The binder covers a patch of beta strands and neighbouring loops on a gamma-glutamylcyclotransferase family protein from Rhodothermales. The surface mixes nonpolar side chains with histidines, glutamines and a run of acidic residues.

Target sequence: MTNAPSHLMTYGSLMQATGMQQKLGVAPQLAFEAPCHVHGRLYDLGDFPGAVPVQEGAGDDEDATVQGELYRLRSTNVLTRIDQYEGYDPNRESASLFVRRPVIAKPMDIRAWIYWYNGSVDGVPVVESGQWPAGHQGAA

The binder is a 116-residue nanobody, with three variable loops (CDR1, CDR2 and CDR3) on a supporting framework.

Starting sequence: EVQLVESGGGQVETGGSLRLSCQASGSLSSIKEIAWFRQRPGKEREFVATIFIANGSTTYGSSVKGRFTISRDNAKSTVYLQMNSLKPEDTAVYYCYAHPKRGDSWGQGTQVTVSS

In silico complex, binder last:
């Protein structure tokens, strides 16, 4: 039996420092637990990052990680609002800007939701550190 | 492979202070982040504090924010956790964790006991 994740991993505009959780009214439903990372590759889409999954066994790409923040969801109903923000439509996944999927968040090995970027990354700069940029103006 | 050695644990009275040290093998420049986690009796391991090595930014768990401070000394390849205003609920085994550019490493833990 597979249960839906009770956690959310964020790596971009929904991290604490951006203030977006408050702007969307979702902050009360997101309990920060820890920084975390997942297997994936992070891209610089300009105004926001996008992460894509990496295939296991794909050589050096298997070591790519995306750094982010792990939240416990106080209610899974919050995902409806976050889905809207991320442009995820579960009835039209191919048309979605991001798609929501389970992932294992390290180092605590907790199953979490993540929003994977669903567009092309051809020609998009890689964020080599896997961390949406140092010195980003998240608090401002 | 990064090896981590914690030190500085011990027993202290409520309201007291301790400083934990975590010494990493090799240079800190090969490490993305160093963090402290703790395991309180009968509880799962929980996040305490982290420092990201490249930019020096820090994040704290809600139960320790304002009381604990994480810092580093690059010359000694060491990260510190200054713990002030200690409470009995801070009693735990404290683990150092490192996220190198490849893999993950955990220390063996150091006991902190806060008496009432």
């Amino acid at each position: 039996m597979t249960n839906a994740p009770s956690h959310l991993m964020t790596y971009g505009s929904l991290m604490q420092a951006t203030g977006m959780q408050q702007k969307l009214g979702v902050a009360p439903q997101l309990a920060f637990e820890a920084p975390c990372h997942v297997h994936g590759r992070l891209y610089d889409l300009g105004d926001f990052p996008g992460a894509v999954p990496v295939q296991e066994g794909a050589g050096d790409d298997e070591d790519a990680t995306v750094q982010g923040e792990l939240y416990r969801l106080r209610s899974t109903n919050v995902l409806t609002r976050i889905d809207q923000y991320e442009g995820y439509d579960p009835n039209r996944e191919s048309a979605s800007l991001f798609v929501r999927r389970p992932v294992i968040a390290k180092p605590m090995d907790i199953r979490a939701w993540i929003y994977w970027y669903n567009g092309s990354v051809d020609g998009v700069p890689v964020v080599e550190s896997g961390q949406w940029p140092a010195g980003h103006q998240g608090a401002a | 492979e990064v090896q981590l050695v914690e030190s500085g644990g011990g027993q202290v009275e409520t309201g007291g202070s301790l400083r934990l040290s975590c010494q990493a093998s090799g240079s800190l420049s090969s490490i993305k982040e160093i963090a402290w986690f703790r395991q309180r009796p009968g509880k799962e391991r929980e996040f305490v504090a982290t420092i990201f090595i490249a930019n020096g930014s820090t994040t704290y768990g809600s139960s320790v924010k304002g009381r604990f401070t994480i810092s580093r000394d690059n010359a000694k390849s060491t990260v510190y956790l200054q713990m002030n205003s200690l409470k009995p609920e801070d009693t735990a085994v404290y683990y150092c964790y490192a996220h190198p550019k490849r893999g993950d490493s955990w220390g063996q833990g150091t006991q902190v006991t806060v008496s009432s």

Numbering is sequential along each chain and follows no antibody scheme. Every substitution is in the binder, and each variant is built from the best design so far, the incumbent. All structures and binding effects here are computed rather than measured, so they may be mistaken.

## Variant 1

Glu33 in CDR1 grazes target Gln67, Thr59 in CDR2 rests on target Phe32, and Tyr97 in CDR3 lies against target Pro107. How should Glu33Asp + Thr59Ser + Tyr97Ser rank against the starting design?

Prediction: Far below it.

The variant has no reliable docked position. All three side chains shrink, which probably removes useful packing, though their effects cannot be separated.

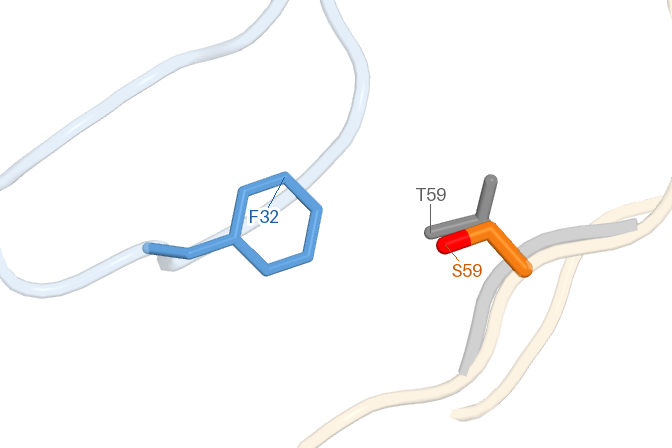
Thr59Ser near target Phe32, overlaid on the earlier pose, with the old side chain gray, the new one orange and the target blue. Throughout, dashed lines are the polar contacts of just the one model drawn; the discussion ignores those that don't recur across predictions.

## Variant 2

Thr50 in CDR2 touches target Pro35, Tyr97 covers target Pro107, and Arg102 in CDR3 forms a salt bridge with target Asp63. Is Thr50Ser + Tyr97Ile + Arg102Ser expected to bind less well than the incumbent?

Prediction: Yes, far less well.

No convincing complex emerges. Giving up an aromatic ring, a charge pair and a methyl group together may cost too much.

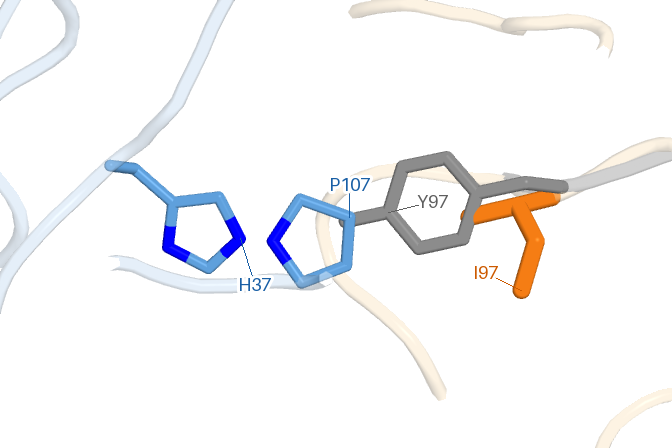
Tyr97Ile near target His37 and Pro107, overlaid on the earlier pose.

## Variant 3

In CDR2, Phe52 leans on target Gln67, while Ser57 has no lasting partner. Is Phe52Tyr + Ser57Asp an upgrade?

Prediction: Yes, an upgrade, and both substitutions carry forward.

Tyr52 brushes target Pro35, Gln67 and Gln131, and Asp57 just reaches target His136 and Gln137. A hydroxyl and a carboxylate plausibly suit these mostly polar neighbours, but either could be responsible.

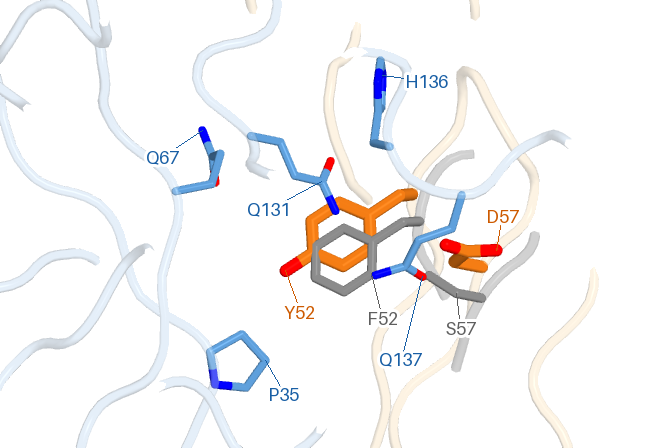
Phe52Tyr + Ser57Asp with target Pro35, Gln67, Gln131, His136 and Gln137.

## Variant 4

Asp57 skims target His136 and Gln137, and Tyr97 sits on target Pro107. Arg102 has no stable contact in this incumbent. Where should Asp57Asn + Tyr97Phe + Arg102Asn rank?

Prediction: Below the incumbent.

Phe97 meets target His37 and Pro107, while neither asparagine finds a partner. Binder Thr50 and Tyr52 settle against target Pro35 and Gln131, respectively. The lost charges or tyrosine hydroxyl may matter more than this added packing.

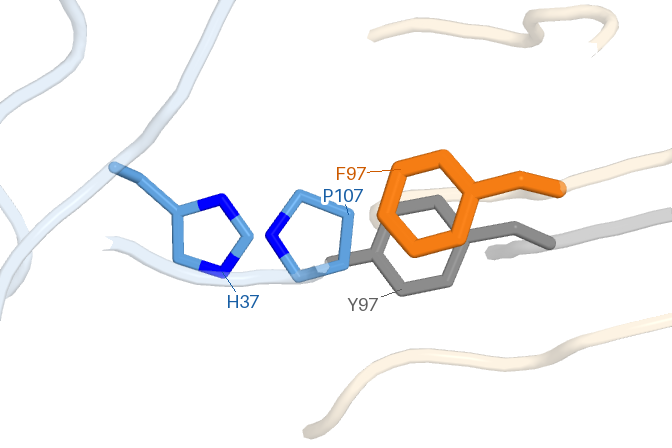
Tyr97Phe with target His37 and Pro107.

## Variant 5

Tyr97 rests on target Pro107, and Lys101 in CDR3 lightly touches target Asp63. Should we expect weaker binding from Tyr97Leu + Lys101Thr?

Prediction: Yes, much weaker.

The binder cannot be placed with confidence. Leucine is hydrophobic but may be a poor replacement for a flat ring, and threonine removes a positive charge near an acidic loop.

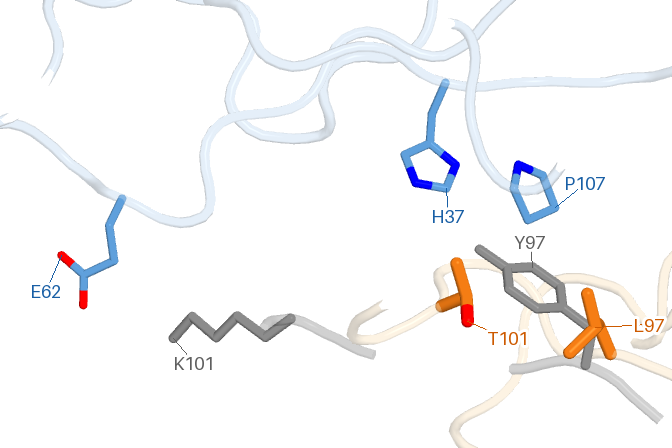
Tyr97Leu + Lys101Thr with target His37, Glu62 and Pro107.

## Variant 6

Tyr52 grazes target Pro35, Gln67 and Gln131, Asp57 skims target His136 and Gln137, and Tyr97 covers target Pro107. Is Tyr52Glu + Asp57Glu + Tyr97Asp an upgrade?

Prediction: No, a large downgrade.

No dependable binding arrangement appears. Two aromatic rings become acids, which likely sacrifices packing and adds repulsion from an already acidic patch.

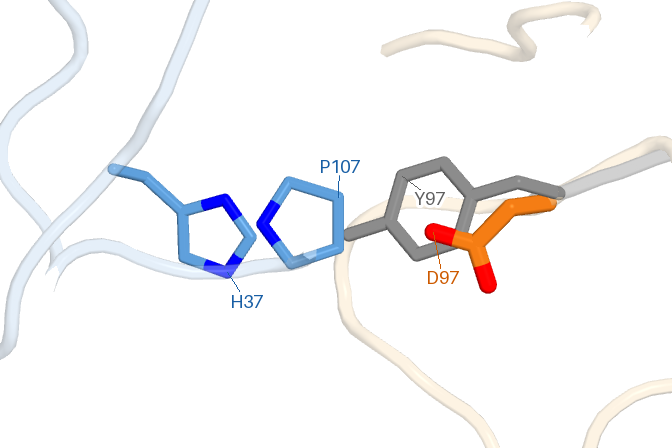
Tyr97Asp near target His37 and Pro107, overlaid on the earlier pose.

## Variant 7

Glu33 brushes target His37 and Gln67, Asn55 in CDR2 just reaches target Gly138, and His99 in CDR3 presses against target His37. How should Glu33Ser + Asn55Ser + His99Gln rank?

Prediction: Above the incumbent, which it replaces.

Gln99 stays against target His37 and adds a hydrogen bond to target Gln67, while neither serine makes steady contact. The new bond is an appealing explanation, though removing the binder's negative charge at position 33 could also help.

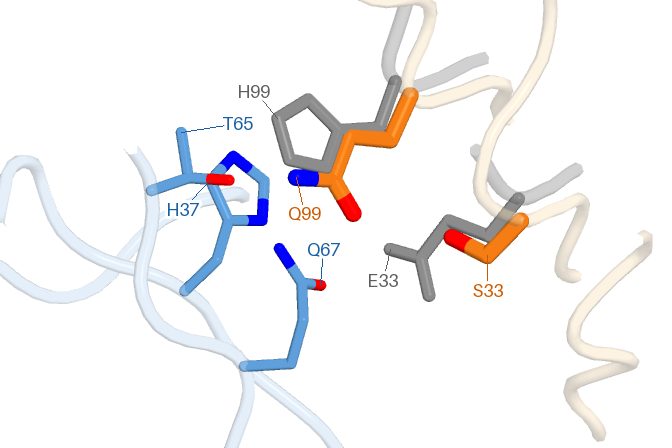
His99Gln + Glu33Ser with target His37, Thr65 and Gln67.

## Variant 8

Lys32 in CDR1 hydrogen-bonds to target Thr65, and Arg102 again pairs with target Asp63. Is Lys32Ser + Arg102Lys predicted to bind less well?

Prediction: Yes, less well.

Lys102 preserves the salt bridge, but Ser32 loses the hydrogen bond, and binder Thr59 slips off target Pro35. Serine's short reach is the likelier cause, although the substitutions are not tested separately.

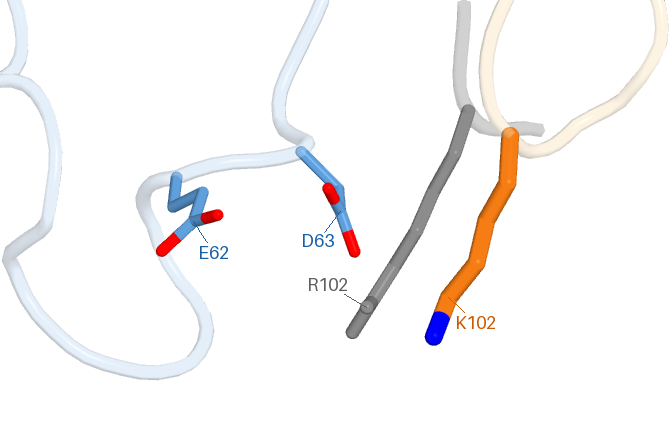
Arg102Lys with target Glu62 and Asp63.

## Variant 9

Lys32 bonds to target Thr65, Tyr52 lightly touches target Pro35, Gln67 and Gln131, and Tyr97 lies on target Pro107. Is Lys32Arg + Tyr52Arg + Tyr97Trp an upgrade?

Prediction: No, a downgrade.

Arg32 shifts to target Gln67 and hydrogen-bonds to the backbone of target Ser129. Arg52 bonds to target Gln131, and Trp97 spans target His37 and Pro107. These gains may not repay the loss of the bond to target Thr65 and of binder Thr59's contact with target Pro35.

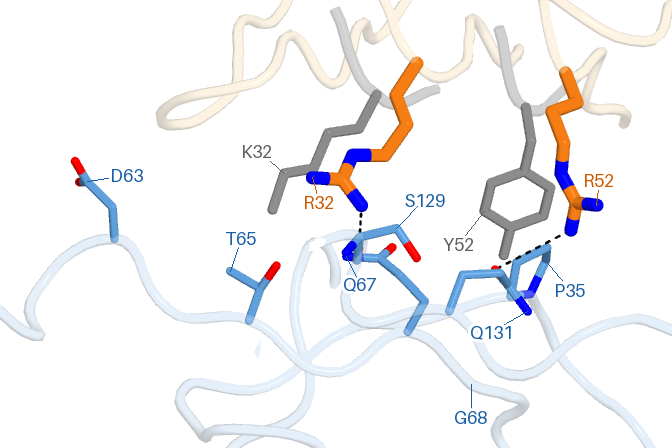
Lys32Arg + Tyr52Arg amid target residues including Thr65, Gln67, Ser129 and Gln131.

## Variant 10

Ser55 has no regular partner, Tyr97 meets target Pro107, and Arg102 forms its salt bridge with target Asp63. Is Ser55Asp + Tyr97Ser + Arg102Asp expected to weaken binding?

Prediction: Yes, by a wide margin.

The binder's placement becomes uncertain. Plausibly, losing the ring removes packing, while the charge reversal at binder position 102 turns attraction into repulsion.

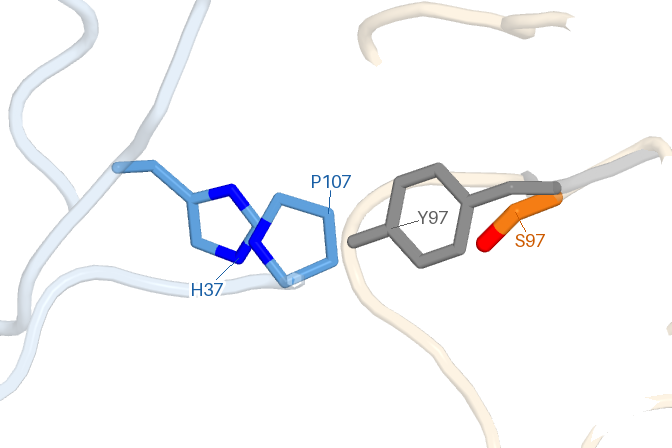
Tyr97Ser near target His37 and Pro107, overlaid on the earlier pose.

## Variant 11

Thr50 only grazes target Pro35, and Ser55 makes no lasting contact. Where should Thr50Asp + Ser55Tyr rank?

Prediction: Far below the incumbent.

Asp50 presses on target Pro35, Tyr55 lies against target His136 and Gln137, and binder Tyr97 picks up target His37. These added contacts do not explain the drop. One possibility is the cost of stripping water from a carboxylate beside a nonpolar proline.

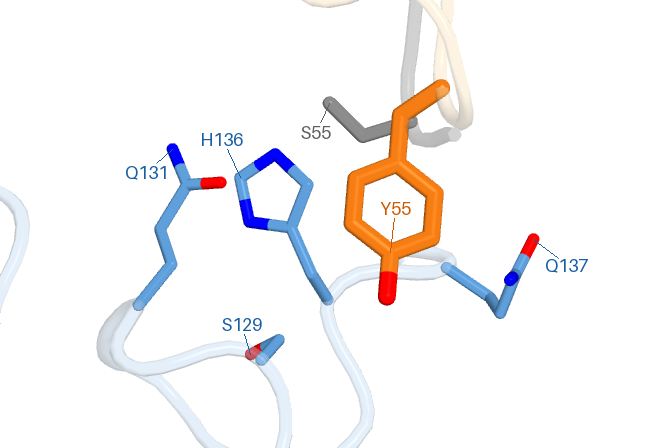
Ser55Tyr with target Ser129, Gln131, His136 and Gln137.

## Variant 12

Ile31 in CDR1 has no stable target contact, and Lys101 just reaches target Asp63. Is Ile31Leu + Lys101Arg an upgrade?

Prediction: No, more of a sidegrade, so the incumbent stays.

Leu31 remains unengaged, and Arg101 makes the same glancing contact. Both substitutions conserve side-chain chemistry, which probably explains the similar result.

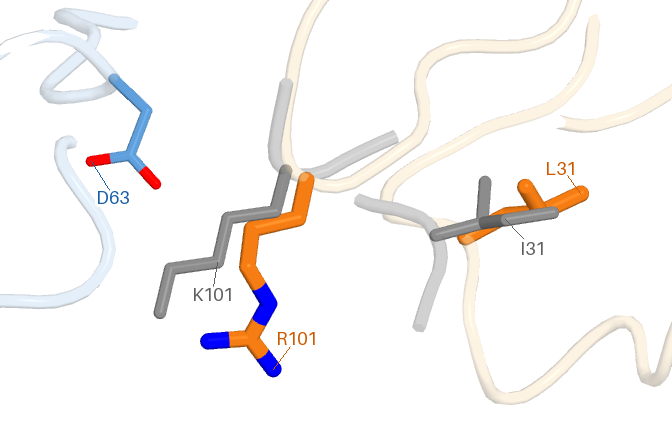
Lys101Arg + Ile31Leu with target Asp63.

## Variant 13

Ile34 in CDR1, Thr58 in CDR2 and Pro100 in CDR3 all lack steady contact with the target. How should Ile34Val + Thr58Leu + Pro100Gly rank?

Prediction: Above the incumbent, and all three carry forward.

The new residues have no steady contacts either, but binder Tyr97 now also rests on target His37. That contact appears in losing variants too, so it is not a sufficient explanation. The benefit may be indirect, perhaps through internal packing or a CDR3 loosened by glycine.

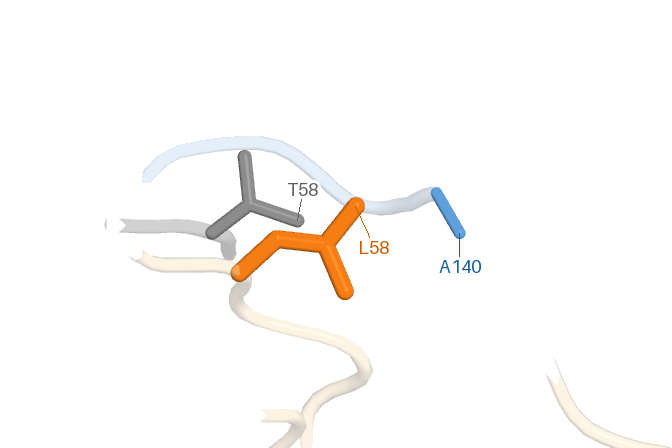
Thr58Leu with target Ala140.

## Variant 14

In this incumbent, Tyr52 leans on target Gln67, while Arg102 only brushes target Asp61. Is Tyr52Gln + Arg102Tyr predicted to bind less well?

Prediction: Yes, less well.

Gln52 merely grazes target Gln131, Tyr102 lies against target Glu62, and binder Thr50 gains packing with target Pro35. The loss could reflect the missing ring in CDR2, the missing positive charge beside the acidic loop, or both.

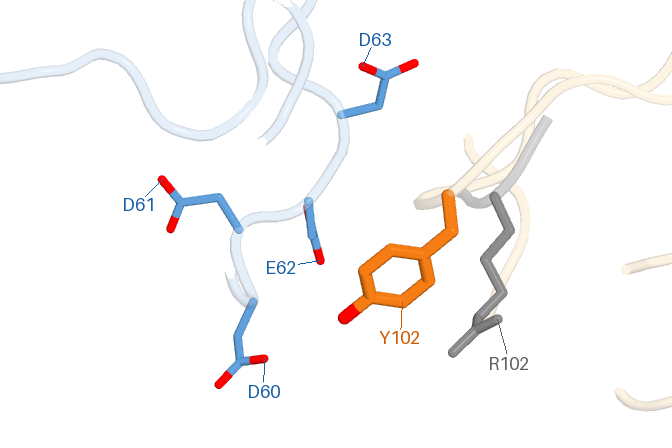
Arg102Tyr with target Asp60, Asp61, Glu62 and Asp63.

## Variant 15

Gly56 in CDR2 has no consistent partner, and Tyr97 spans target His37 and Pro107. Is Gly56Asp + Tyr97Glu an upgrade?

Prediction: No, a downgrade.

Asp56 finds no partner. Glu97 keeps target Pro107, which binder Asp104 now also touches, but loses target His37. The complex can therefore form in the model without a ring here, though glutamate probably covers the patch less well and both substitutions add negative charge.

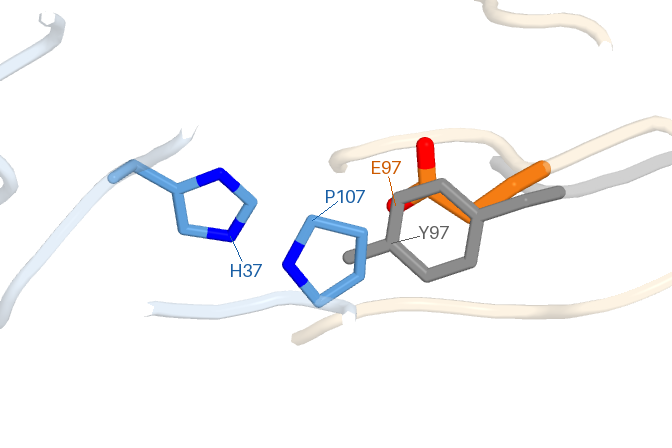
Tyr97Glu with target His37 and Pro107.

## Variant 16

Tyr52 rests on target Gln67, Thr59 on target Phe32 and Pro35, and Gln99 on target His37. Where should Tyr52Phe + Thr59Leu + Gln99Gly rank?

Prediction: Far below the incumbent.

Phe52 only skims target Pro35 and Gln131, Leu59 keeps just target Pro35, and Gly99 loses contact. Binder Arg45, Asp57 and Tyr97 lose their packing against target Met108, His136 and His37, respectively, while binder Phe47 and Thr50 gain target Glu33 and Pro35. Such scattered changes suggest that the whole interface shifts.

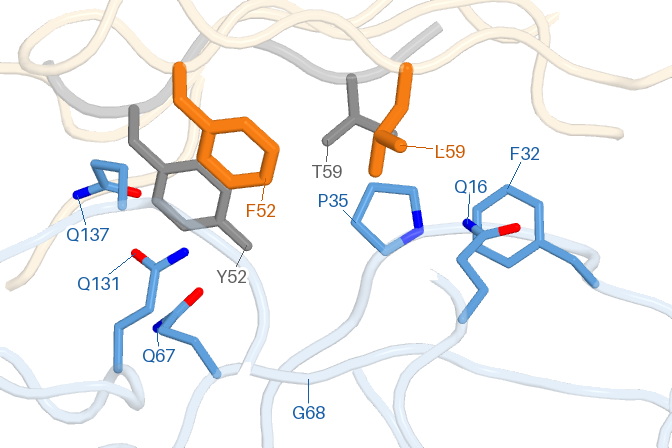
Thr59Leu + Tyr52Phe amid target residues including Phe32, Pro35, Gln67 and Gln131.

## What the target wants

The best design is variant 13, predicted to bind far better than the start, with a confidently modelled interface. It carries Glu33Ser + Ile34Val + Phe52Tyr + Asn55Ser + Ser57Asp + Thr58Leu + His99Gln + Pro100Gly.

Final sequence: EVQLVESGGGQVETGGSLRLSCQASGSLSSIKSVAWFRQRPGKEREFVATIYIASGDLTYGSSVKGRFTISRDNAKSTVYLQMNSLKPEDTAVYYCYAQGKRGDSWGQGTQVTVSS

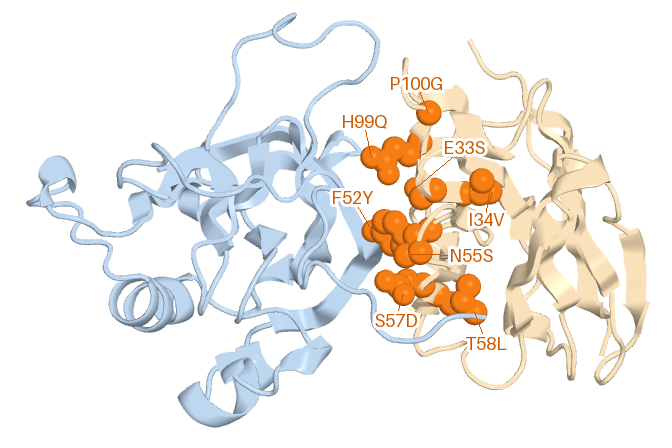
The final complex, with the target pale blue, the binder pale orange and side chains that differ from the start as orange spheres.

The predictions favor aromatic cover over the target's nonpolar spots. Binder Tyr97 spans target His37 and Pro107, and every variant replacing it loses, though always with other substitutions present. In the framework, which is never varied, Phe37 and Trp106 cover target Pro107 and Met108, with Arg45 joining at the latter. Binder Phe47 and Thr59 cover target Phe32 and Pro35.

Around this core, the predictions favor polar side chains that can reach specific partners. Binder Lys32 hydrogen-bonds to target Thr65 and the backbone of target Asp63, binder Asp57 to target Gln131, and binder Asp104 to target His37. Binder Tyr52 and Gln99 lie against target Gln67 and His37, respectively. Positive charges at binder positions 101 and 102 seem worth keeping near the acidic loop, although their contacts come and go.

The predictions argue against trading interface rings for small or acidic residues, shortening binder positions 32 or 99 drastically, and pairing an acid at binder position 50 with a bulky ring at 55. They favor preserving the existing fit over simply collecting more contacts.